Client: The target is a Pirin N-terminal domain-containing protein from Actinomycetes: MSDPDQTGVLAPDDGSLGPLLRVSDDRLAPGQGYGTHEHAAVDVVAVVLAGSLRHRWGDGAVMAAGDVAVLRAGTGLVHDECADDDGARVLQCYLRPADPTAPPGHEVHRAVAGPVDLGRPDAVLWVRRAAPGVPVEVPAGLLLQAGARTTAGRHDGGQVVPSEQVTLVLWQLETGRPAWALEQP

The starting binder is this nanobody: EVQLVESGGGLVQPGGSLRLSCAASGFLSIGNNLIGWVRRAPGKGEELVAYMYAKLGITWYADSVKGRFTISADISKNTAYLQMNSLRVEDTAVYYCARIRSSGKKGGDYDYWGQGTLVTVSS

Predicted structure:
């Protein structure tokens, strides 16, 4: 019956953030999931902020707070994601696919504290958890600060001193669209 | 077949400078990969001190070296560099060049590690 509590953070429809299409800050109650569903021609990067999330596809995977999962739907997959007993909070970041014709894939980067290679030339992700009052050196890019709520804005790089416990997420993006991306399904 | 080869380490006095090089061979393009400089001091873990992704013009520096170290690349030579200025005793370490898959607090997921080059800062 109930879907996850999804709060929209970003959803530009004009290509201004290059491959990044949408960011949602999702809260899942214990055992709550998105339901079995299908994706094609999308990449989804999940930044797990709290709790843990179980991905049901292939051999399966559990992603805990601090992990980053990369789903490349490619030609298509059917999957589900559910929170474990402690619930989960996840930034779900949707990107135009790097290769919409590739077979589907999923990988998990564990306990991330810095840059993440997404296997694509047009985007780099950087993630750091930060305590209040502690300066963190962030790279330039689109800064998401996930505290009690998630805010977004450009940052030129340098020190960020959070006022609360946050996860800092930097998207570093190439802003052009490939020709195939102009004909969205 | 892919190799990263570091050079340029040595003994230097505090306040001095060194330039480290990281030459890439094989199919690895410095310009299209996340390339990082990681250091390891005796009895300590790894520290990612700087990284770059040249295709997007990205650089980043750890707070411990910001303002003193500069990462750069010469794409035509497939070589990355770390210019280290105003060196301090605490910069003493073996410096490695690596391709970054992801960085983590207990060490990163790095590949194509070089052999390392020792930097000693001592009076």
């Amino acid at each position: 019956m109930s879907d996850p509590d999804q709060t929209g953070v970003l959803a530009p429809d004009d290509g201004s953030l290059g491959p990044l299409l949408r960011v949602s800050d999702d809260r899942l109650a214990p055992g709550q999931g998105y339901g079995t569903h299908e994706h094609a021609a999308v990449d989804v990067v999940a930044v797990v902020l709290a709790g843990s999330l179980r991905h049901r596809w292939g051999d399966g995977a559990v992603m805990a707070a601090g992990d980053v999962a990369v789903l490349r739907a490619g030609t298509g997959l059917v999957h589900d994601e559910c929170a474990d007993d402690d619930g989960a909070r996840v930034l779900q970041c949707y990107l135009r696919p790097a290769d919409p014709t590739a077979p589907p894939g999923h990988e998990v980067h564990r306990a991330v504290a810095g840059p993440v290679d997404l296997g694509r030339p047009d985007a780099v992700l950087w993630v750091r958890r930060a305590a209040p009052g502690v300066p963190v050196e962030v790279p330039a890019g689109l800064l998401l600060q996930a505290g009690a709520r998630t805010t977004a804005g450009r940052h030129d790089g340098g020190q960020v001193v959070p006022s609360e416990q946050v996860t800092l997420v930097l998207w570093q993006l190439e802003t052009g669209r490939p020709a195939w991306a102009l004909e969205q399904p | 077949e892919v190799q990263l080869v570091e050079s340029g380490g040595g003994l230097v006095q505090p306040g001095g400078s060194l330039r480290l090089s990281c030459a890439a061979s094989g199919f690895l393009s410095i310009g299209n990969n996340l390339i990082g400089w990681v250091r390891r001091a005796p009895g300590k873990g790894e520290e990612l001190v700087a990284y770059m992704y040249a295709k997007l013009g990205i650089t980043w520096y750890a707070d411990s070296v910001k303002g003193r170290f500069t990462i750069s690349a010469d794409i035509s030579k497939n070589t990355a560099y770390l210019q280290m200025n105003s060196l301090r005793v605490e910069d003493t370490a073996v410096y490695y060049c690596a391709r970054i898959r992801s960085s983590g607090k207990k060490g990163g997921d790095y590949d194509y590690w070089g052999q390392g080059t020792l930097v000693t800062v001592s009076s």

Consultant: Every structure and effect described here comes from computational prediction rather than measurement.

Client: Numbering each chain sequentially, binder L34 in CDR1 rests against target P115, D117 and V124. Tell me whether L34A affects binding.

Consultant: It seems to: predicted binding weakens sharply, so the starting design remains our reference, the best so far. The mutant has no reliable placement on the target. Alanine is probably too short to cover the surface that leucine buries.

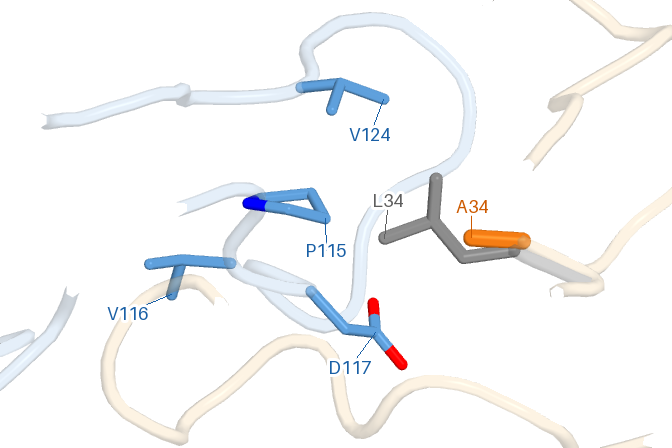
L34A beside target P115, D117 and V124, with the old side chain gray, the new one orange and target residues blue. Each close-up shows one of several predicted models, with close polar atoms joined by dashes; the text counts only contacts that most of the models share.

Client: Binder I100 in CDR3 touches target P115. Does I100M make a better or a worse binder?

Consultant: A far worse one, by prediction, with no dependable bound arrangement. Methionine is also hydrophobic, but its longer, flexible chain may fit less well than compact, branched isoleucine.

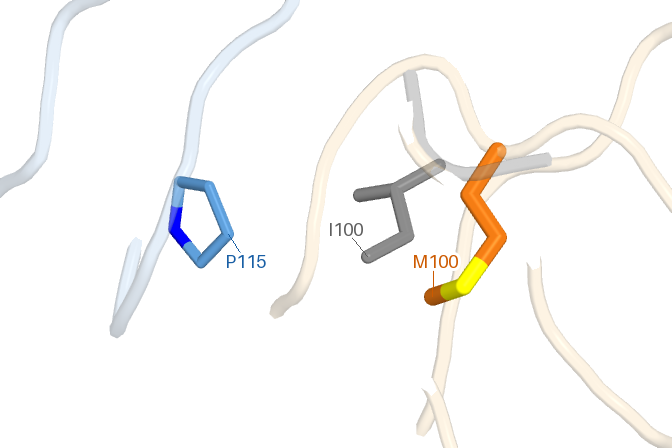
I100M next to target P115.

Client: Binder L56 in CDR2 lies against target E174. Predict the consequence of L56Y for engagement.

Consultant: Probably much weaker engagement. No convincing complex emerges, so I can only infer that the larger aromatic ring is hard to accommodate here.

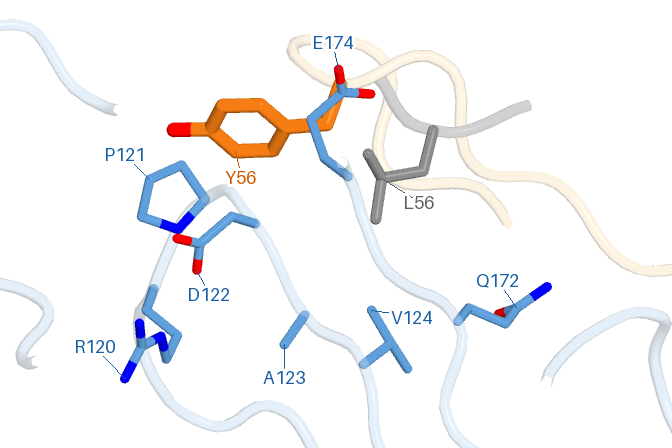
L56Y among target D122, A123, V124 and E174.

Client: Binder L34 contacts target P115, D117 and V124, while K105 in CDR3 grazes target A111 and A113. How would binding shift with L34I and K105M together?

Consultant: It would likely weaken greatly, and the binder's placement becomes uncertain. Position 34 may need leucine's particular shape, but the two replacements cannot be judged separately.

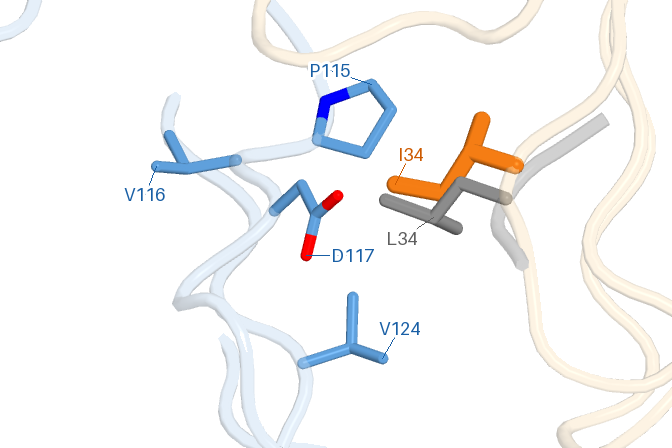
L34I near target P115, V116, D117 and V124.

Client: In CDR3, binder R101 makes a backbone hydrogen bond and a salt bridge with target D117, and S102 sits against target H109 and V116. Rate R101K with S102R: helps, hurts, or neutral?

Consultant: Hurts badly, in the prediction, leaving no trustworthy contacts to read. Lysine offers fewer hydrogen bonds than arginine, and arginine may crowd serine's space. Either could be responsible.

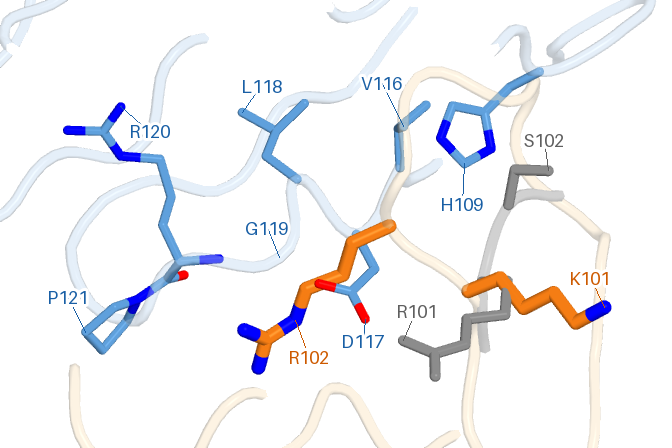
R101K and S102R with target H109, V116 and D117.

Client: Binder K55 in CDR2 leans on target P121 and forms a salt bridge with E174. How does K55F alter recognition?

Consultant: Predicted recognition worsens. Phenylalanine keeps no steady hold on the target. Binder L56 gains contact with target D122, but binder S103 loses a hydrogen bond to the backbone of target A113. Removing the positive charge opposite E174 is the likely cost.

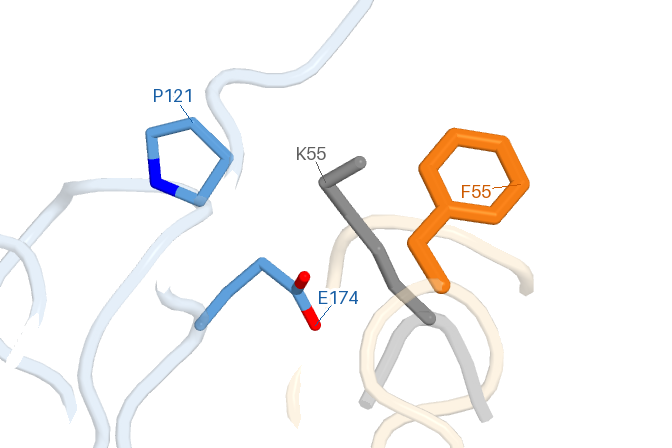
K55F beside target P121 and E174.

Client: Back to binder S102, against target H109 and V116. Tell me whether S102V alone affects binding.

Consultant: It seems to: computed binding falls steeply, and no clear binding mode remains. The position may require serine's small size, its hydroxyl, or both.

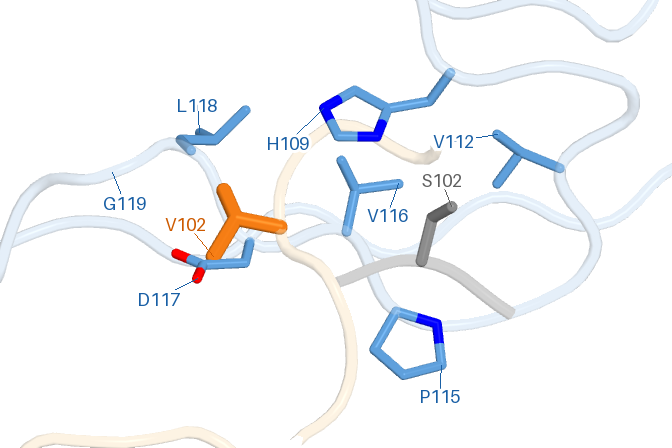
S102V near target H109 and V116.

Client: Binder Y51 in CDR2 meets target P115 and W126. Is the Y51F mutant a better or a worse binder?

Consultant: It is predicted to be much worse, with no reliable complex. Only the hydroxyl is removed, yet it has no identified hydrogen bond to the target, so the contacts don't explain the loss.

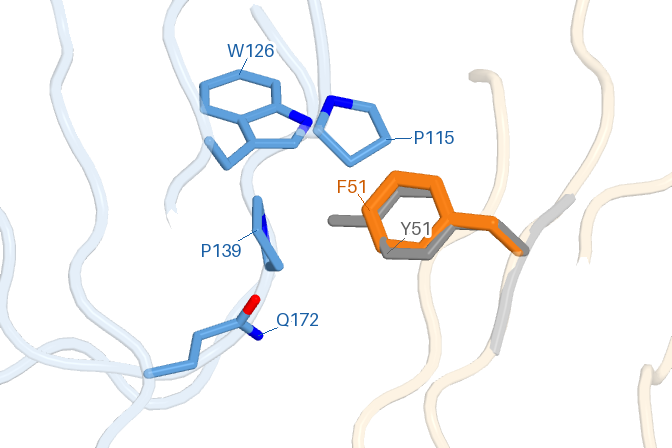
Y51F with target P115, W126, P139 and Q172.

Client: Binder G104 in CDR3 just brushes target A111, V112 and A113. What does G104P do to engagement?

Consultant: It probably weakens it severely. The mutant cannot be placed with confidence. Proline restricts the backbone and removes its amide hydrogen, which may keep the loop from taking its binding shape.

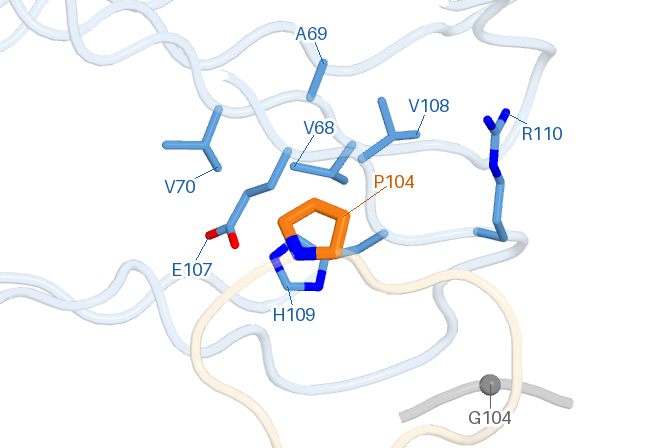
G104P near target E107, V108, H109 and R110.

Client: In CDR2, binder Y53 touches target P121 and V124 and hydrogen-bonds to the P121 backbone. Binder K55 touches P121 too and pairs with target E174. How would binding shift with Y53F and K55R?

Consultant: It would probably strengthen greatly, and this mutant becomes the reference. F53 keeps both packing contacts without the hydrogen bond, and R55 keeps P121 and the salt bridge. Binder L56 gains target D122 and A123, while binder Y51 leaves target W126, and binder W60 and K66 lose their hydrogen bond and packing, respectively, with target E137. CDR2 may be settling closer to the target loop, though neither replacement can take sole credit.

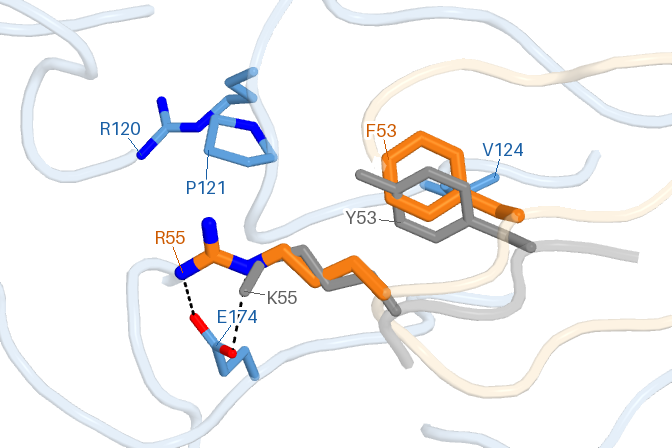
Y53F and K55R among target R120, P121, V124 and E174.

Client: Binder M52 in CDR2 has no lasting contact with the target. Does M52F help, hurt, or stay neutral?

Consultant: It is predicted to hurt greatly against the new reference. F52 makes no steady contact either, although binder L48, Y51 and W60 regain contacts with target P115, W126 and E137, respectively. Those gains don't explain the drop; perhaps the ring disturbs the shape of CDR2 from within.

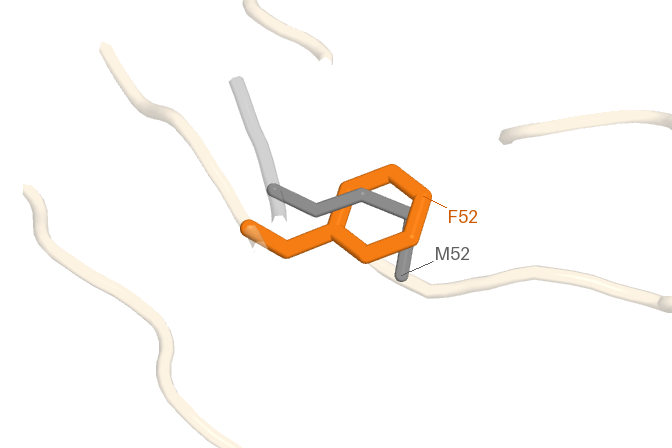
M52F, with no target residue close enough to draw.

Client: Binder I100 now only skims target D117. How does I100H alter recognition?

Consultant: Modelled recognition worsens drastically, with no settled placement. Despite its light contact, isoleucine may support CDR3 in a way a polar ring cannot.

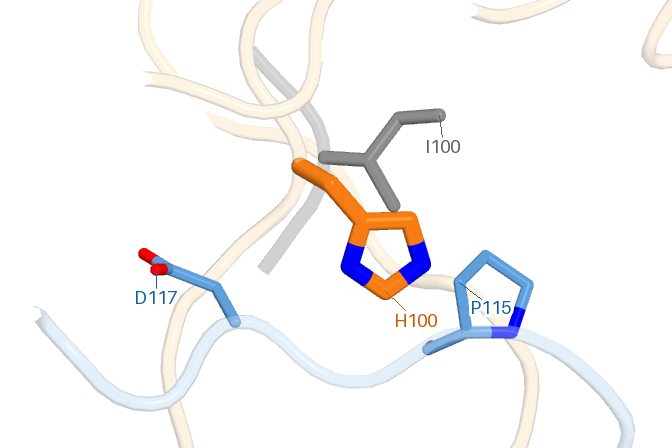
I100H beside target P115 and D117.

Client: Binder K105 now rests on target A113. Tell me whether K105E affects binding.

Consultant: It seems to: predicted binding improves, and K105E joins the reference. Glutamate only grazes target A111 and A113, so direct contacts don't account for the gain. A negative charge may be better suited near a target loop that carries R110, but that is conjecture.

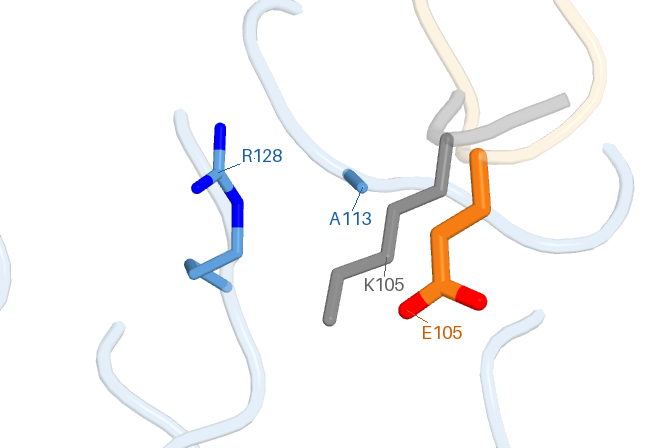
K105E with target A113 and R128.

Client: Binder I100 still skims target D117, while S102 touches target H109 and V116 and now hydrogen-bonds to H109. Do I100Y and S102M make a better or a worse binder?

Consultant: A much worse one is expected, and no credible complex forms. Both side chains grow, and methionine lacks serine's hydroxyl. Crowding or a lost hydrogen bond would fit the earlier mutants at these positions, but the pair isolates neither.

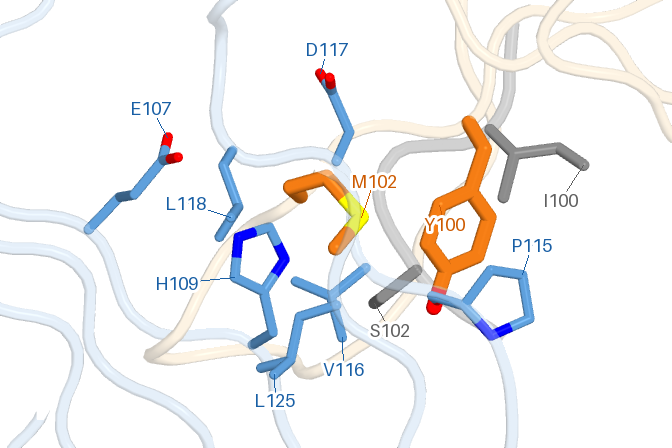
I100Y and S102M among target H109, P115, V116 and D117.

Client: Take I100 again, lightly touching target D117, and binder G104, brushing target A111 through A113. Predict the consequence of I100V with G104S.

Consultant: Probably weaker engagement, so the reference stands. V100 makes only faint contact with target P115 and D117, and S104 settles on target A111. Binder L48 and Y51 gain packing, and R55 hydrogen-bonds to the backbone of target P121. However, binder N32 loses P121 and binder L34 loses target V116. Those CDR1 losses may outweigh the gains, whichever replacement causes them.

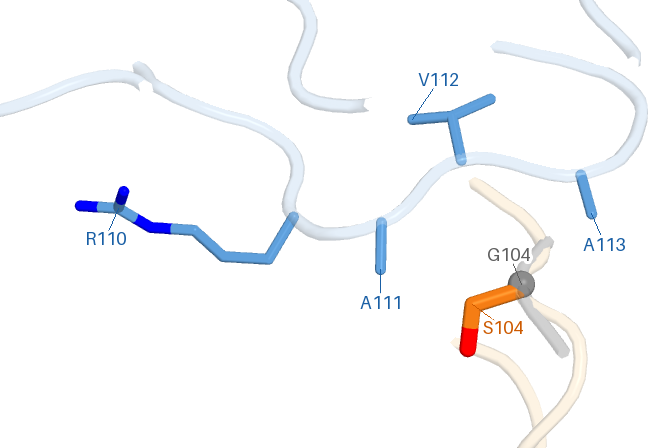
G104S near target R110, A111, V112 and A113.

Client: Binder S103 in CDR3 forms backbone hydrogen bonds with target A113 and P115 and lies against G114 and P115. How would binding shift with S103V?

Consultant: It would probably strengthen, and S103V enters the reference. V103 retains both backbone bonds, adds one with target G114 and still rests on P115, while binder E105 now packs against target A111. Valine favors an extended backbone, which may help the two chains pair.

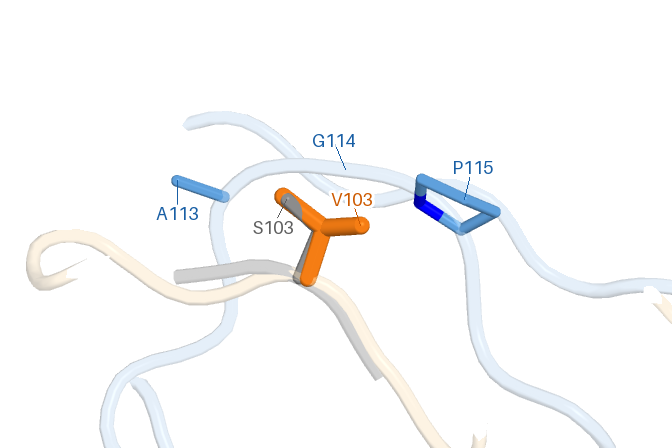
S103V alongside target A113, G114 and P115.

Client: Which design ranks best overall?

Consultant: The one carrying Y53F, K55R, K105E and S103V. It has a confidently modelled interface and is predicted to bind far better than the start: EVQLVESGGGLVQPGGSLRLSCAASGFLSIGNNLIGWVRRAPGKGEELVAYMFARLGITWYADSVKGRFTISADISKNTAYLQMNSLRVEDTAVYYCARIRSVGEKGGDYDYWGQGTLVTVSS

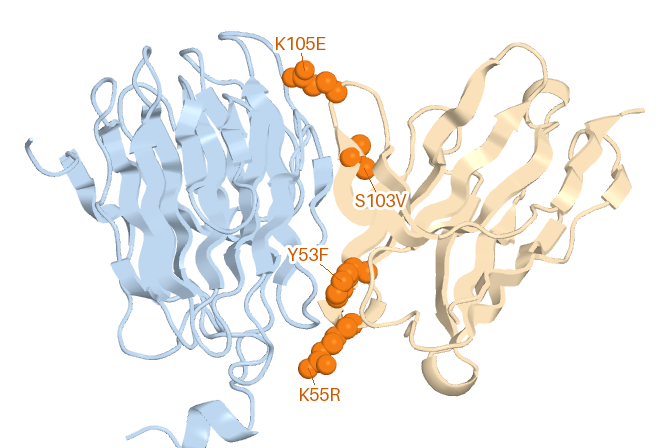
The whole final complex, with the target pale blue, the binder pale orange and side chains that differ from the start as orange spheres.

Client: What does this target want from a binder?

Consultant: The predictions favor a CDR3 that pairs its backbone with the target stretch from A111 to D117. That goes with valine at binder position 103, serine at 102 to hydrogen-bond with target H109, glycine at 104, and glutamate over lysine at 105. Binder R101 adds a salt bridge, to target E107 in the best design.

They also favor hydrophobic cover for target P115, P121 and V124 from binder L34, Y51, F53, L56 and I58, with a positive charge at 55 facing target E174. F53 and R55 are supported only as a pair.

They argue against shortening binder L34, removing the Y51 hydroxyl, putting proline at 104, enlarging S102, or placing aromatic rings at 52, 55 or 56. Binder I100 is also best kept: it makes little contact, yet every mutant that replaces it is predicted to bind worse.